Student: The target is a bacterial cold-shock domain (CSD) protein: MKGKIKRLIRERGFGFITAEDDKEVFFHRSALAEEDFDALEEGTSVEFNLEEGPKGSRAVSVRVDS

The starting antibody Fv, numbered sequentially along each chain, is: VH: EVQLLESGPGLVKPSQTLSLTCTVSGGSISSSGYDWSWIRQHPGKGLEWIGYIILDIWDFYNPSLKSRVAMSVDTSKNQFSLTLSSVTAADTAVYYCARVFSRLGYFDIWGQGTLVTVSS VL: DIQMTQSPSSLSASVGDRVTIACRASQSVRKFLNWYQQKPGKAPKLLIYAASNLQSGVPSRFSGSGSGTDFTLTISSVRPEDFATYFCQQAFIFPFTFGQGTKVDIK

Predicted complex (target, then binder):
Amino acid sequence: MKGKIKRLIRERGFGFITAEDDKEVFFHRSALAEEDFDALEEGTSVEFNLEEGPKGSRAVSVRVDS
Amino acid sequence: EVQLLESGPGLVKPSQTLSLTCTVSGGSISSSGYDWSWIRQHPGKGLEWIGYIILDIWDFYNPSLKSRVAMSVDTSKNQFSLTLSSVTAADTAVYYCARVFSRLGYFDIWGQGTLVTVSS
Amino acid sequence: DIQMTQSPSSLSASVGDRVTIACRASQSVRKFLNWYQQKPGKAPKLLIYAASNLQSGVPSRFSGSGSGTDFTLTISSVRPEDFATYFCQQAFIFPFTFGQGTKVDIK
């Protein structure tokens, strides 16, 4: 699934992605396999998978699109 | 100064639900930059992270406990809670609540711990 | 899950000795590595966060080093109050995991 980073809450280690379907998806810095959370920028294109959580789906395996 | 205290029954019968509450004093459970966690320590063994709650946003659980564990927050009472269903003797442990510095994931304040024994 | 392995599991030291404890992660945790001290009957106490940062109120004889997979806690000159069990913990990805502990006993 593809999207763009909408917002980063750097002091808390999480953010939100706007997916291709315009839905907002939560991700925690622990979902980044290879990227540095502190180096991410809002508006960056990303690829990710959805994982079911207690409060809905979240982004996992988040990667920057080249 | 912020202090955390666990409360709940010290003895639980097998197959029942273990319920614990952590009371936060000297500060707010809604404090920016902090999240809240439960950790347990089995007798003579190491520490096992149970879960992590980001107030009003998200909660995370150890996959080893995922189907049996839930956490909740009551901001009006300045408390957060743990439930663990279908307990067995393997769930006998000292249970700690802890404050987490959100960005770096360290536990800077711990409760004193409460022993929960699962026994017939 | 990231496994955290401490070595040694236990050691004996005399007051004044230099004590070194190793912690190895099964994959990189970058600098997201924390150290705790636990005395019998007590909760763990944070010593070092993010590999090398000394927590407020912790004596300067404690230091941490490393990044990636290999980390070290050092007590430069051990004191009687330092006889305890020490744990490392990674905070890079969930589930957060702890090392099995290193017990430091008086010789």

How does it sit?

Tutor: Heavy-chain I54, I57, W58 and F60 in CDR-H2 cover a strand surface formed by target F14, F26, H28 and R58. Heavy-chain D35 forms a salt bridge with target loop residue R12, and heavy-chain R103 lies against target E11. The light chain meets target H28, the helical R29 and S30, and D36. All structures and binding changes here are computed, and none is confirmed by measurement.

Student: Is the heavy-chain Y34→F variant expected to keep, gain or lose binding?

Tutor: Likely to keep it. Either ring only grazes target R12 from CDR-H1, so the hydroxyl seems dispensable. The starting design remains our reference, the best so far.

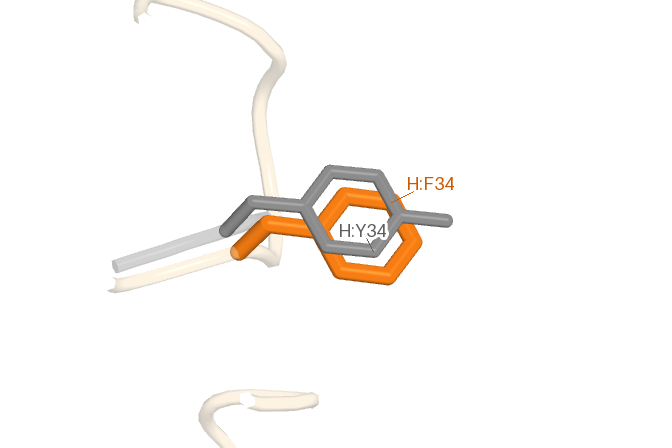
Heavy-chain Y34→F, with no target residue near enough to draw; close-ups show old side chains in gray, new ones in orange and target residues in blue. Only one of the repeated predictions is pictured each time, with dashes for its possible hydrogen bonds; some don't hold up in repeat predictions, and the text doesn't count them.

Student: Is heavy-chain I54→Y with L104→Y going to bind worse?

Tutor: Yes, far worse by prediction. In the reference, I54 rests against target F14, and L104 in CDR-H3 brushes target R29. The variant cannot be placed reliably. The larger rings may crowd the interface, but neither can be blamed alone.

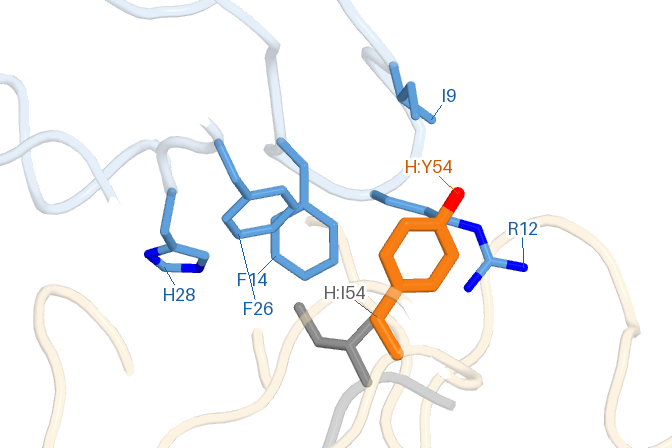
Heavy-chain I54→Y near target R12, F14, F26 and H28.

Student: Does heavy-chain S32→R with G33→Y reduce binding?

Tutor: No, it is predicted to increase it. In CDR-H1, S32 has no lasting contact and G33 only skims target R12. Now R32 forms a salt bridge with target E11, and Y33 lies against that same glutamate. Complementary charge and added contact surface plausibly help, though their shares are unknown. This becomes the reference.

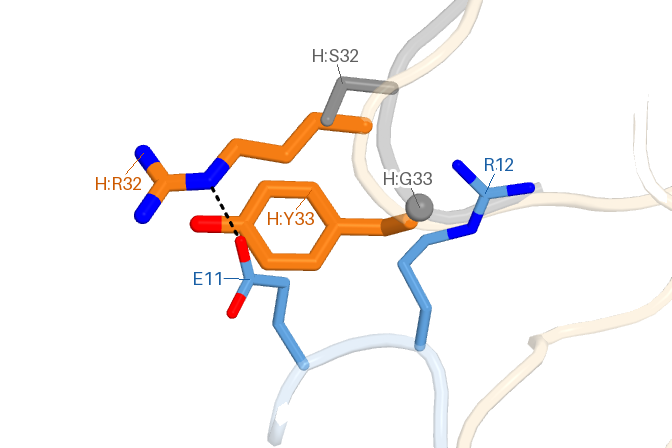
Heavy-chain S32→R and G33→Y with target E11 and R12.

Student: What is expected of heavy-chain I57→Y with F60→L?

Tutor: Likely to lose binding. I57 touches target F14 and F26, whereas tyrosine touches F14 and F16. Leucine at 60 keeps target H28 and R58 but also gives up F26. Uncovering that aromatic ring may be the cost, so both mutations are left behind.

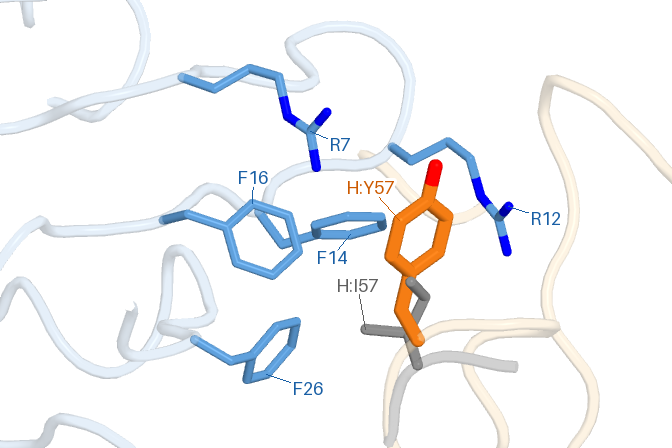
Heavy-chain I57→Y beside target F14, F16 and F26.

Student: Will heavy-chain R32→G with light-chain I93→N bind worse?

Tutor: No, about equally in the prediction. Glycine loses the salt bridge to target E11, but its backbone hydrogen-bonds to target R12. In CDR-L3, asparagine makes fainter contact with target S30 than isoleucine does. Neither original side chain looks essential, though the reference retains both.

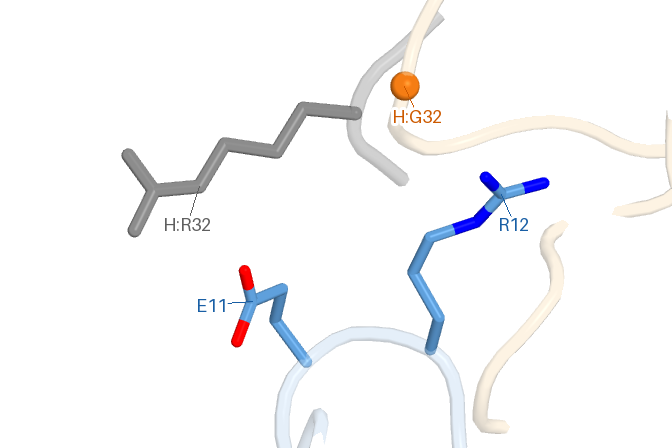
Heavy-chain R32→G with target E11 and R12.

Student: Does light-chain R30→Y with A91→L reduce binding?

Tutor: Yes, the predicted loss is large. In the reference, R30 in CDR-L1 hydrogen-bonds to the backbone of target E35, and the backbone of A91 in CDR-L3 bonds to target R29. The variant has no dependable pose. Removing a positive charge beside an acidic loop could hurt, as could crowding near R29.

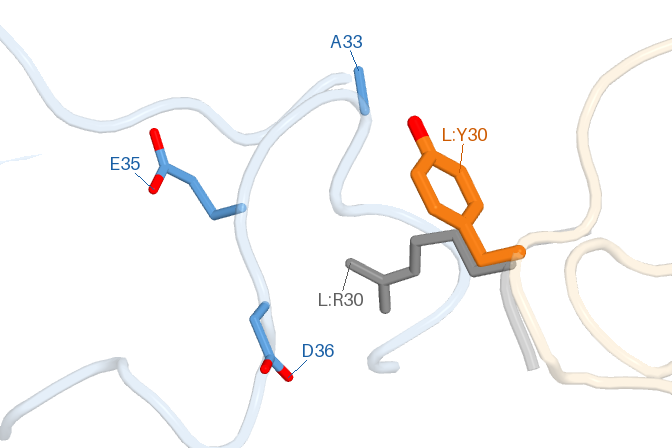
Light-chain R30→Y, laid onto the earlier design's pose, near target A33, E35 and D36.

Student: Should heavy-chain W58→E with F60→I keep, gain or lose binding?

Tutor: Likely to keep it. Tryptophan spreads over target F26 and K55 through R58. Glutamate retains F26 and forms a salt bridge with R58, while heavy-chain D59 gains contact with target P54. Isoleucine at 60 loses target H28 and only brushes F26 and R58. Gains and losses may cancel, and the reference stands.

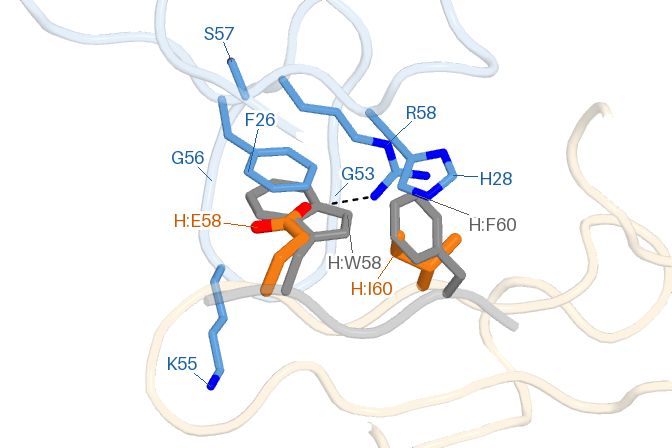
Heavy-chain W58→E and F60→I with target F26, H28, K55 and R58.

Student: Is heavy-chain L55→V with S102→G going to bind worse?

Tutor: No, it is predicted to bind better. Position 55 in CDR-H2 grazes target R12 either way. In CDR-H3, serine's contact with R12 gives way to glycine's light touches on target E11, R12 and R29. These contacts don't explain the gain, and neither mutation is tested alone. Both enter the reference.

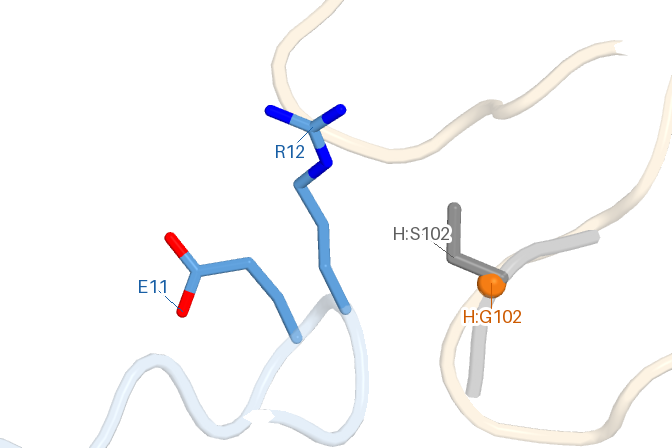
Heavy-chain S102→G near target E11 and R12.

Student: Does heavy-chain Y33→F reduce binding?

Tutor: No, predicted binding holds. Both rings lie against target E11, suggesting the hydroxyl adds little. Elsewhere, heavy-chain R32 stops pressing against E11, and light-chain F92 gains a backbone hydrogen bond to target R29. The reference keeps tyrosine.

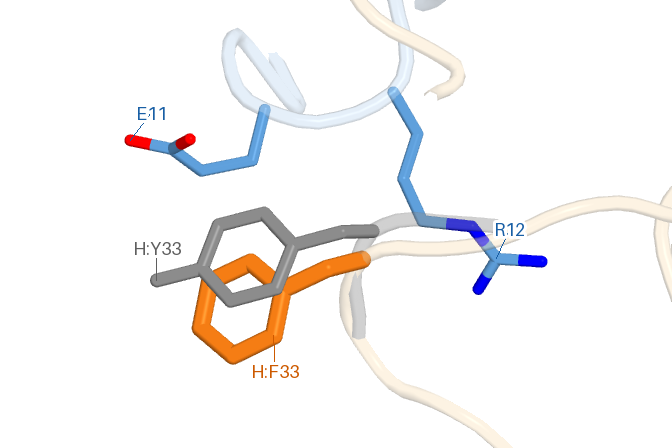
Heavy-chain Y33→F beside target E11 and R12.

Student: What is the expectation for heavy-chain R32→E with F60→S?

Tutor: Likely to lose a great deal of binding. E32 swaps the salt bridge with target E11 for a backbone hydrogen bond to target R12. Serine at 60 hydrogen-bonds to target R58 but abandons F26 and H28, while heavy-chain D59 picks up target K55. Since glycine at 32 and isoleucine at 60 appear in tolerated variants, repulsion from E11, loss of hydrophobic bulk at 60, or both could be responsible.

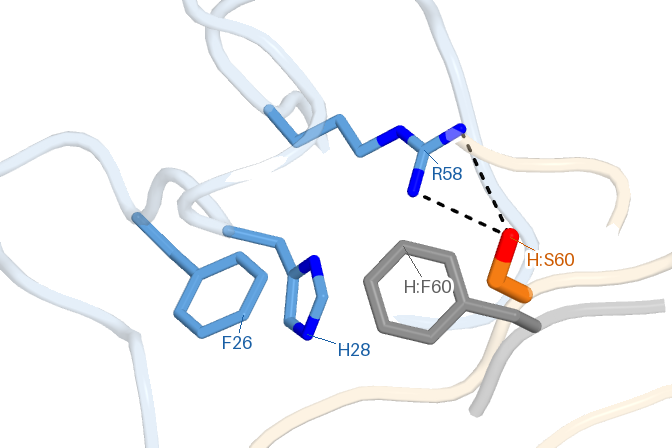
Heavy-chain F60→S with target F26, H28 and R58.

Student: Will the heavy-chain W58→D variant bind worse?

Tutor: No, better, according to the prediction. Aspartate gives up tryptophan's broad coverage but still touches target F26 and forms a salt bridge with target R58. Heavy-chain D59 now meets target P54 and makes a backbone hydrogen bond to R58. Light-chain F92 gains a backbone bond to target R29, while heavy-chain R32 loses some contact with E11.

A small acid appears to suit this basic patch. Glutamate makes the same bridge without a net gain, but it comes paired with F60→I. D58 joins the reference.

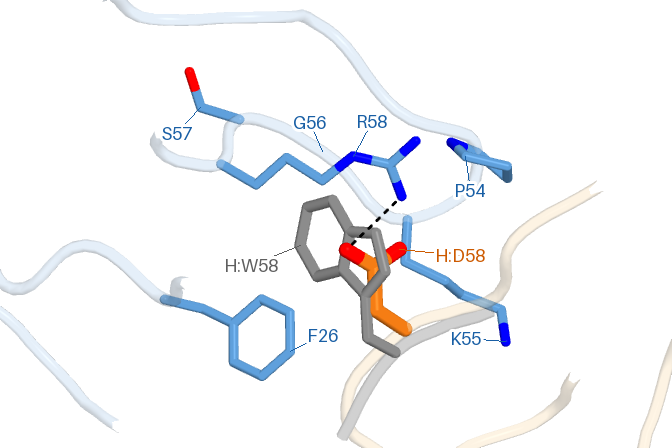
Heavy-chain W58→D with target F26, P54, K55 and R58.

Student: Does heavy-chain I57→K reduce binding?

Tutor: Yes, it is predicted to reduce it sharply. Like tyrosine earlier, lysine leaves target F26 and touches F14 and F16. Compact, nonpolar isoleucine seems to fit between F14 and F26, and a charge among these rings probably adds a penalty. I57 stays.

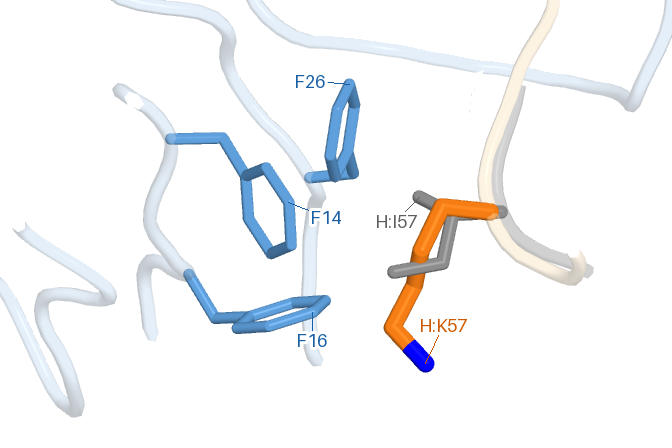
Heavy-chain I57→K among target F14, F16 and F26.

Student: Is light-chain L33→F expected to keep, gain or lose binding?

Tutor: Likely to keep it. Neither side chain at this CDR-L1 position makes lasting contact with the target, so the reference is unchanged.

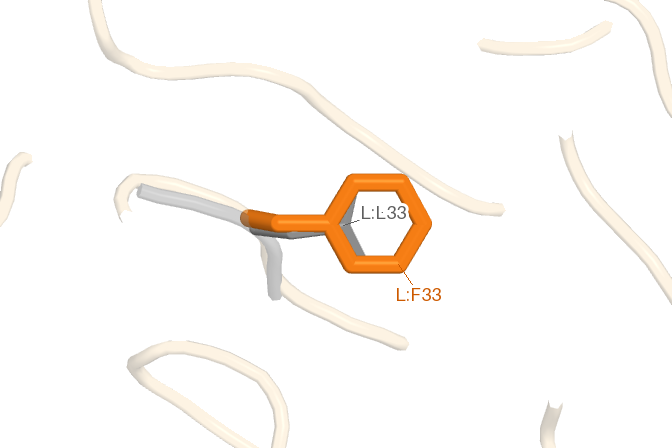
Light-chain L33→F, with no target residue in drawing range.

Student: Is light-chain K31→S with Q55→H going to bind worse?

Tutor: No, the two designs are predicted to bind about equally. Position 31 in CDR-L1 and position 55 in CDR-L2 have no steady hold on the target before or after. Neither mutation is adopted.

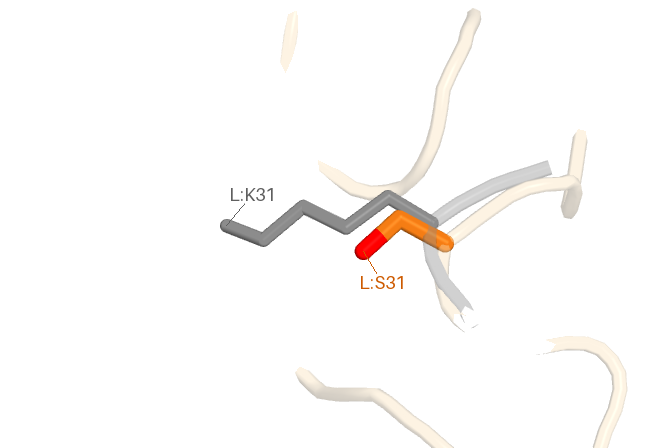
Light-chain K31→S, with no target residue close enough to show.

Student: Does light-chain Q55→H alone reduce binding?

Tutor: No, binding holds in the model. Histidine, like glutamine, makes no persistent target contact. Heavy-chain I57 slips off target F14 without evident cost, and the reference stands.

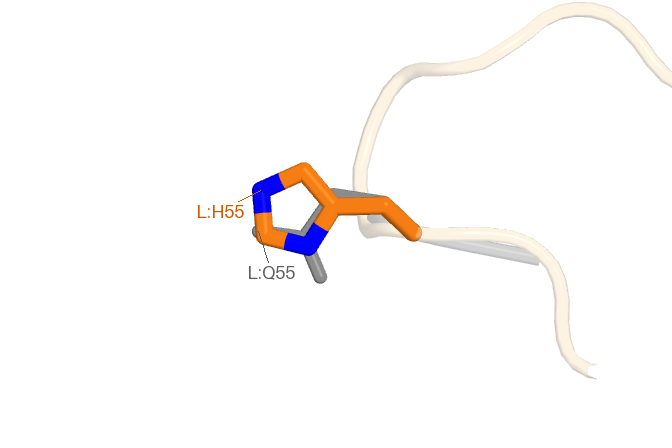
Light-chain Q55→H, with no target residue near enough to draw.

Student: What is expected of heavy-chain Y33→G with D58→G?

Tutor: Likely to lose binding, and heavily. G33 only skims target E11 and R12, while G58 loses both target F26 and the salt bridge to R58. Backbone hydrogen bonds also vanish, from heavy-chain S31 to target R12 and from heavy-chain R103 to target E11. Removing both side chains seems to loosen two patches at once, though their costs cannot be separated.

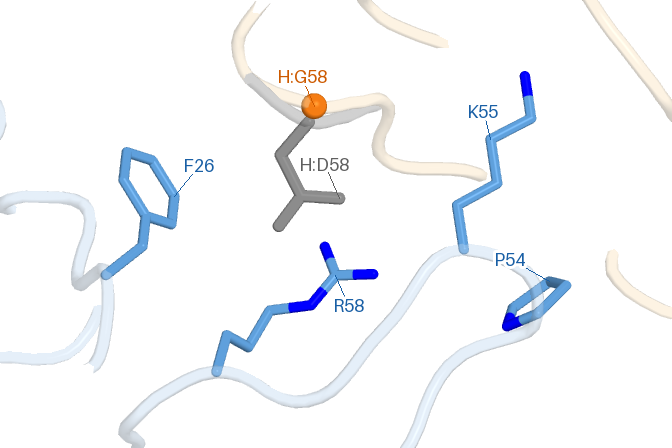
Heavy-chain D58→G near target F26, P54, K55 and R58.

Student: Will light-chain K31→S alone bind worse?

Tutor: No, about equally, as computed. Neither lysine nor serine engages the target steadily, so this charge seems unimportant. Heavy-chain I57 again loses target F14, and the reference stays.

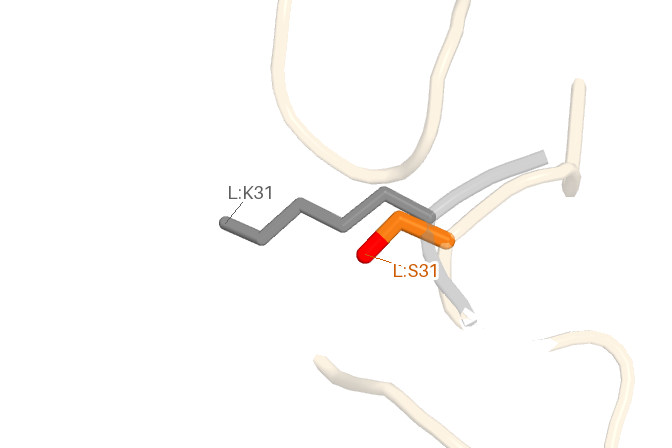
Light-chain K31→S, with no target residue in drawing range.

Student: Does combining light-chain K31→S and L33→F reduce binding?

Tutor: No, predicted binding holds. Both positions still lack stable target contacts, and the pair offers no more than either mutation alone.

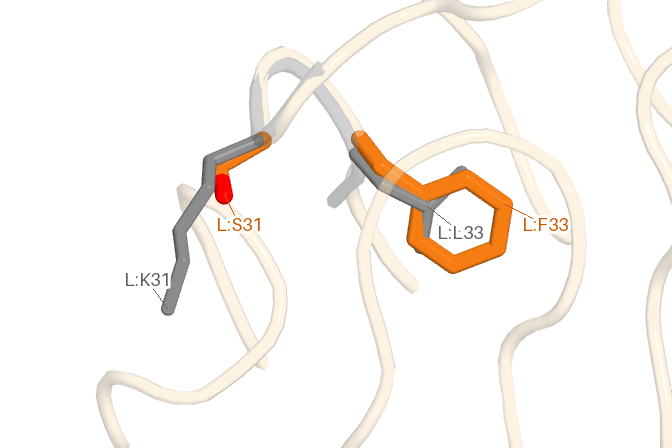
Light-chain K31→S and L33→F, with no target residue close enough to show.

Student: Which design is best overall?

Tutor: The reference carrying heavy-chain S32→R, G33→Y, L55→V, W58→D and S102→G, with the light chain unchanged. Its modelled interface is confident, and it is predicted to bind far better than the start.

Its sequence is: VH: EVQLLESGPGLVKPSQTLSLTCTVSGGSISSRYYDWSWIRQHPGKGLEWIGYIIVDIDDFYNPSLKSRVAMSVDTSKNQFSLTLSSVTAADTAVYYCARVFGRLGYFDIWGQGTLVTVSS VL: DIQMTQSPSSLSASVGDRVTIACRASQSVRKFLNWYQQKPGKAPKLLIYAASNLQSGVPSRFSGSGSGTDFTLTISSVRPEDFATYFCQQAFIFPFTFGQGTKVDIK

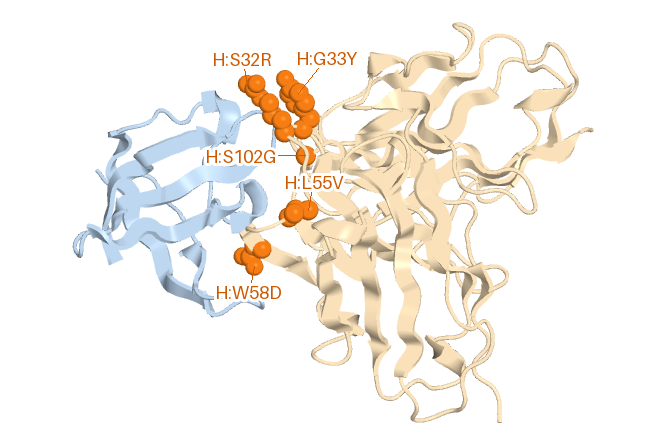
The final complex, with the target pale blue, the binder pale orange and side chains that differ from the start as orange spheres.

Student: What does this target want from a binder?

Tutor: The predictions favor hydrophobic cover for target F14, F26 and H28, supplied by compact isoleucines at heavy-chain 54 and 57 and phenylalanine at heavy-chain 60. Beside that surface they favor acids: heavy-chain D58 pairs with target R58, and heavy-chain D59 with target K55.

At the E11–R12 loop, they favor an aromatic ring at heavy-chain 33 and salt bridges from heavy-chain R32 and D35, although R32 appears replaceable. Smaller residues at heavy-chain 55 and 102 are favored as a pair. Light-chain R30 pairs with target D36, while the backbone of light-chain A91, F92 and F94 holds target R29 and S30.

The clearest thing to avoid is lysine at heavy-chain 57. The other warnings come from paired mutations: added bulk at heavy-chain 54 and 104, tyrosine at heavy-chain 57 with leucine at 60, an acid at heavy-chain 32 with serine at 60, glycines at heavy-chain 33 and 58, and tyrosine at light-chain 30 with leucine at 91. The substitutions tried at light-chain 31, 33 and 55, which lack steady target contact, make little predicted difference.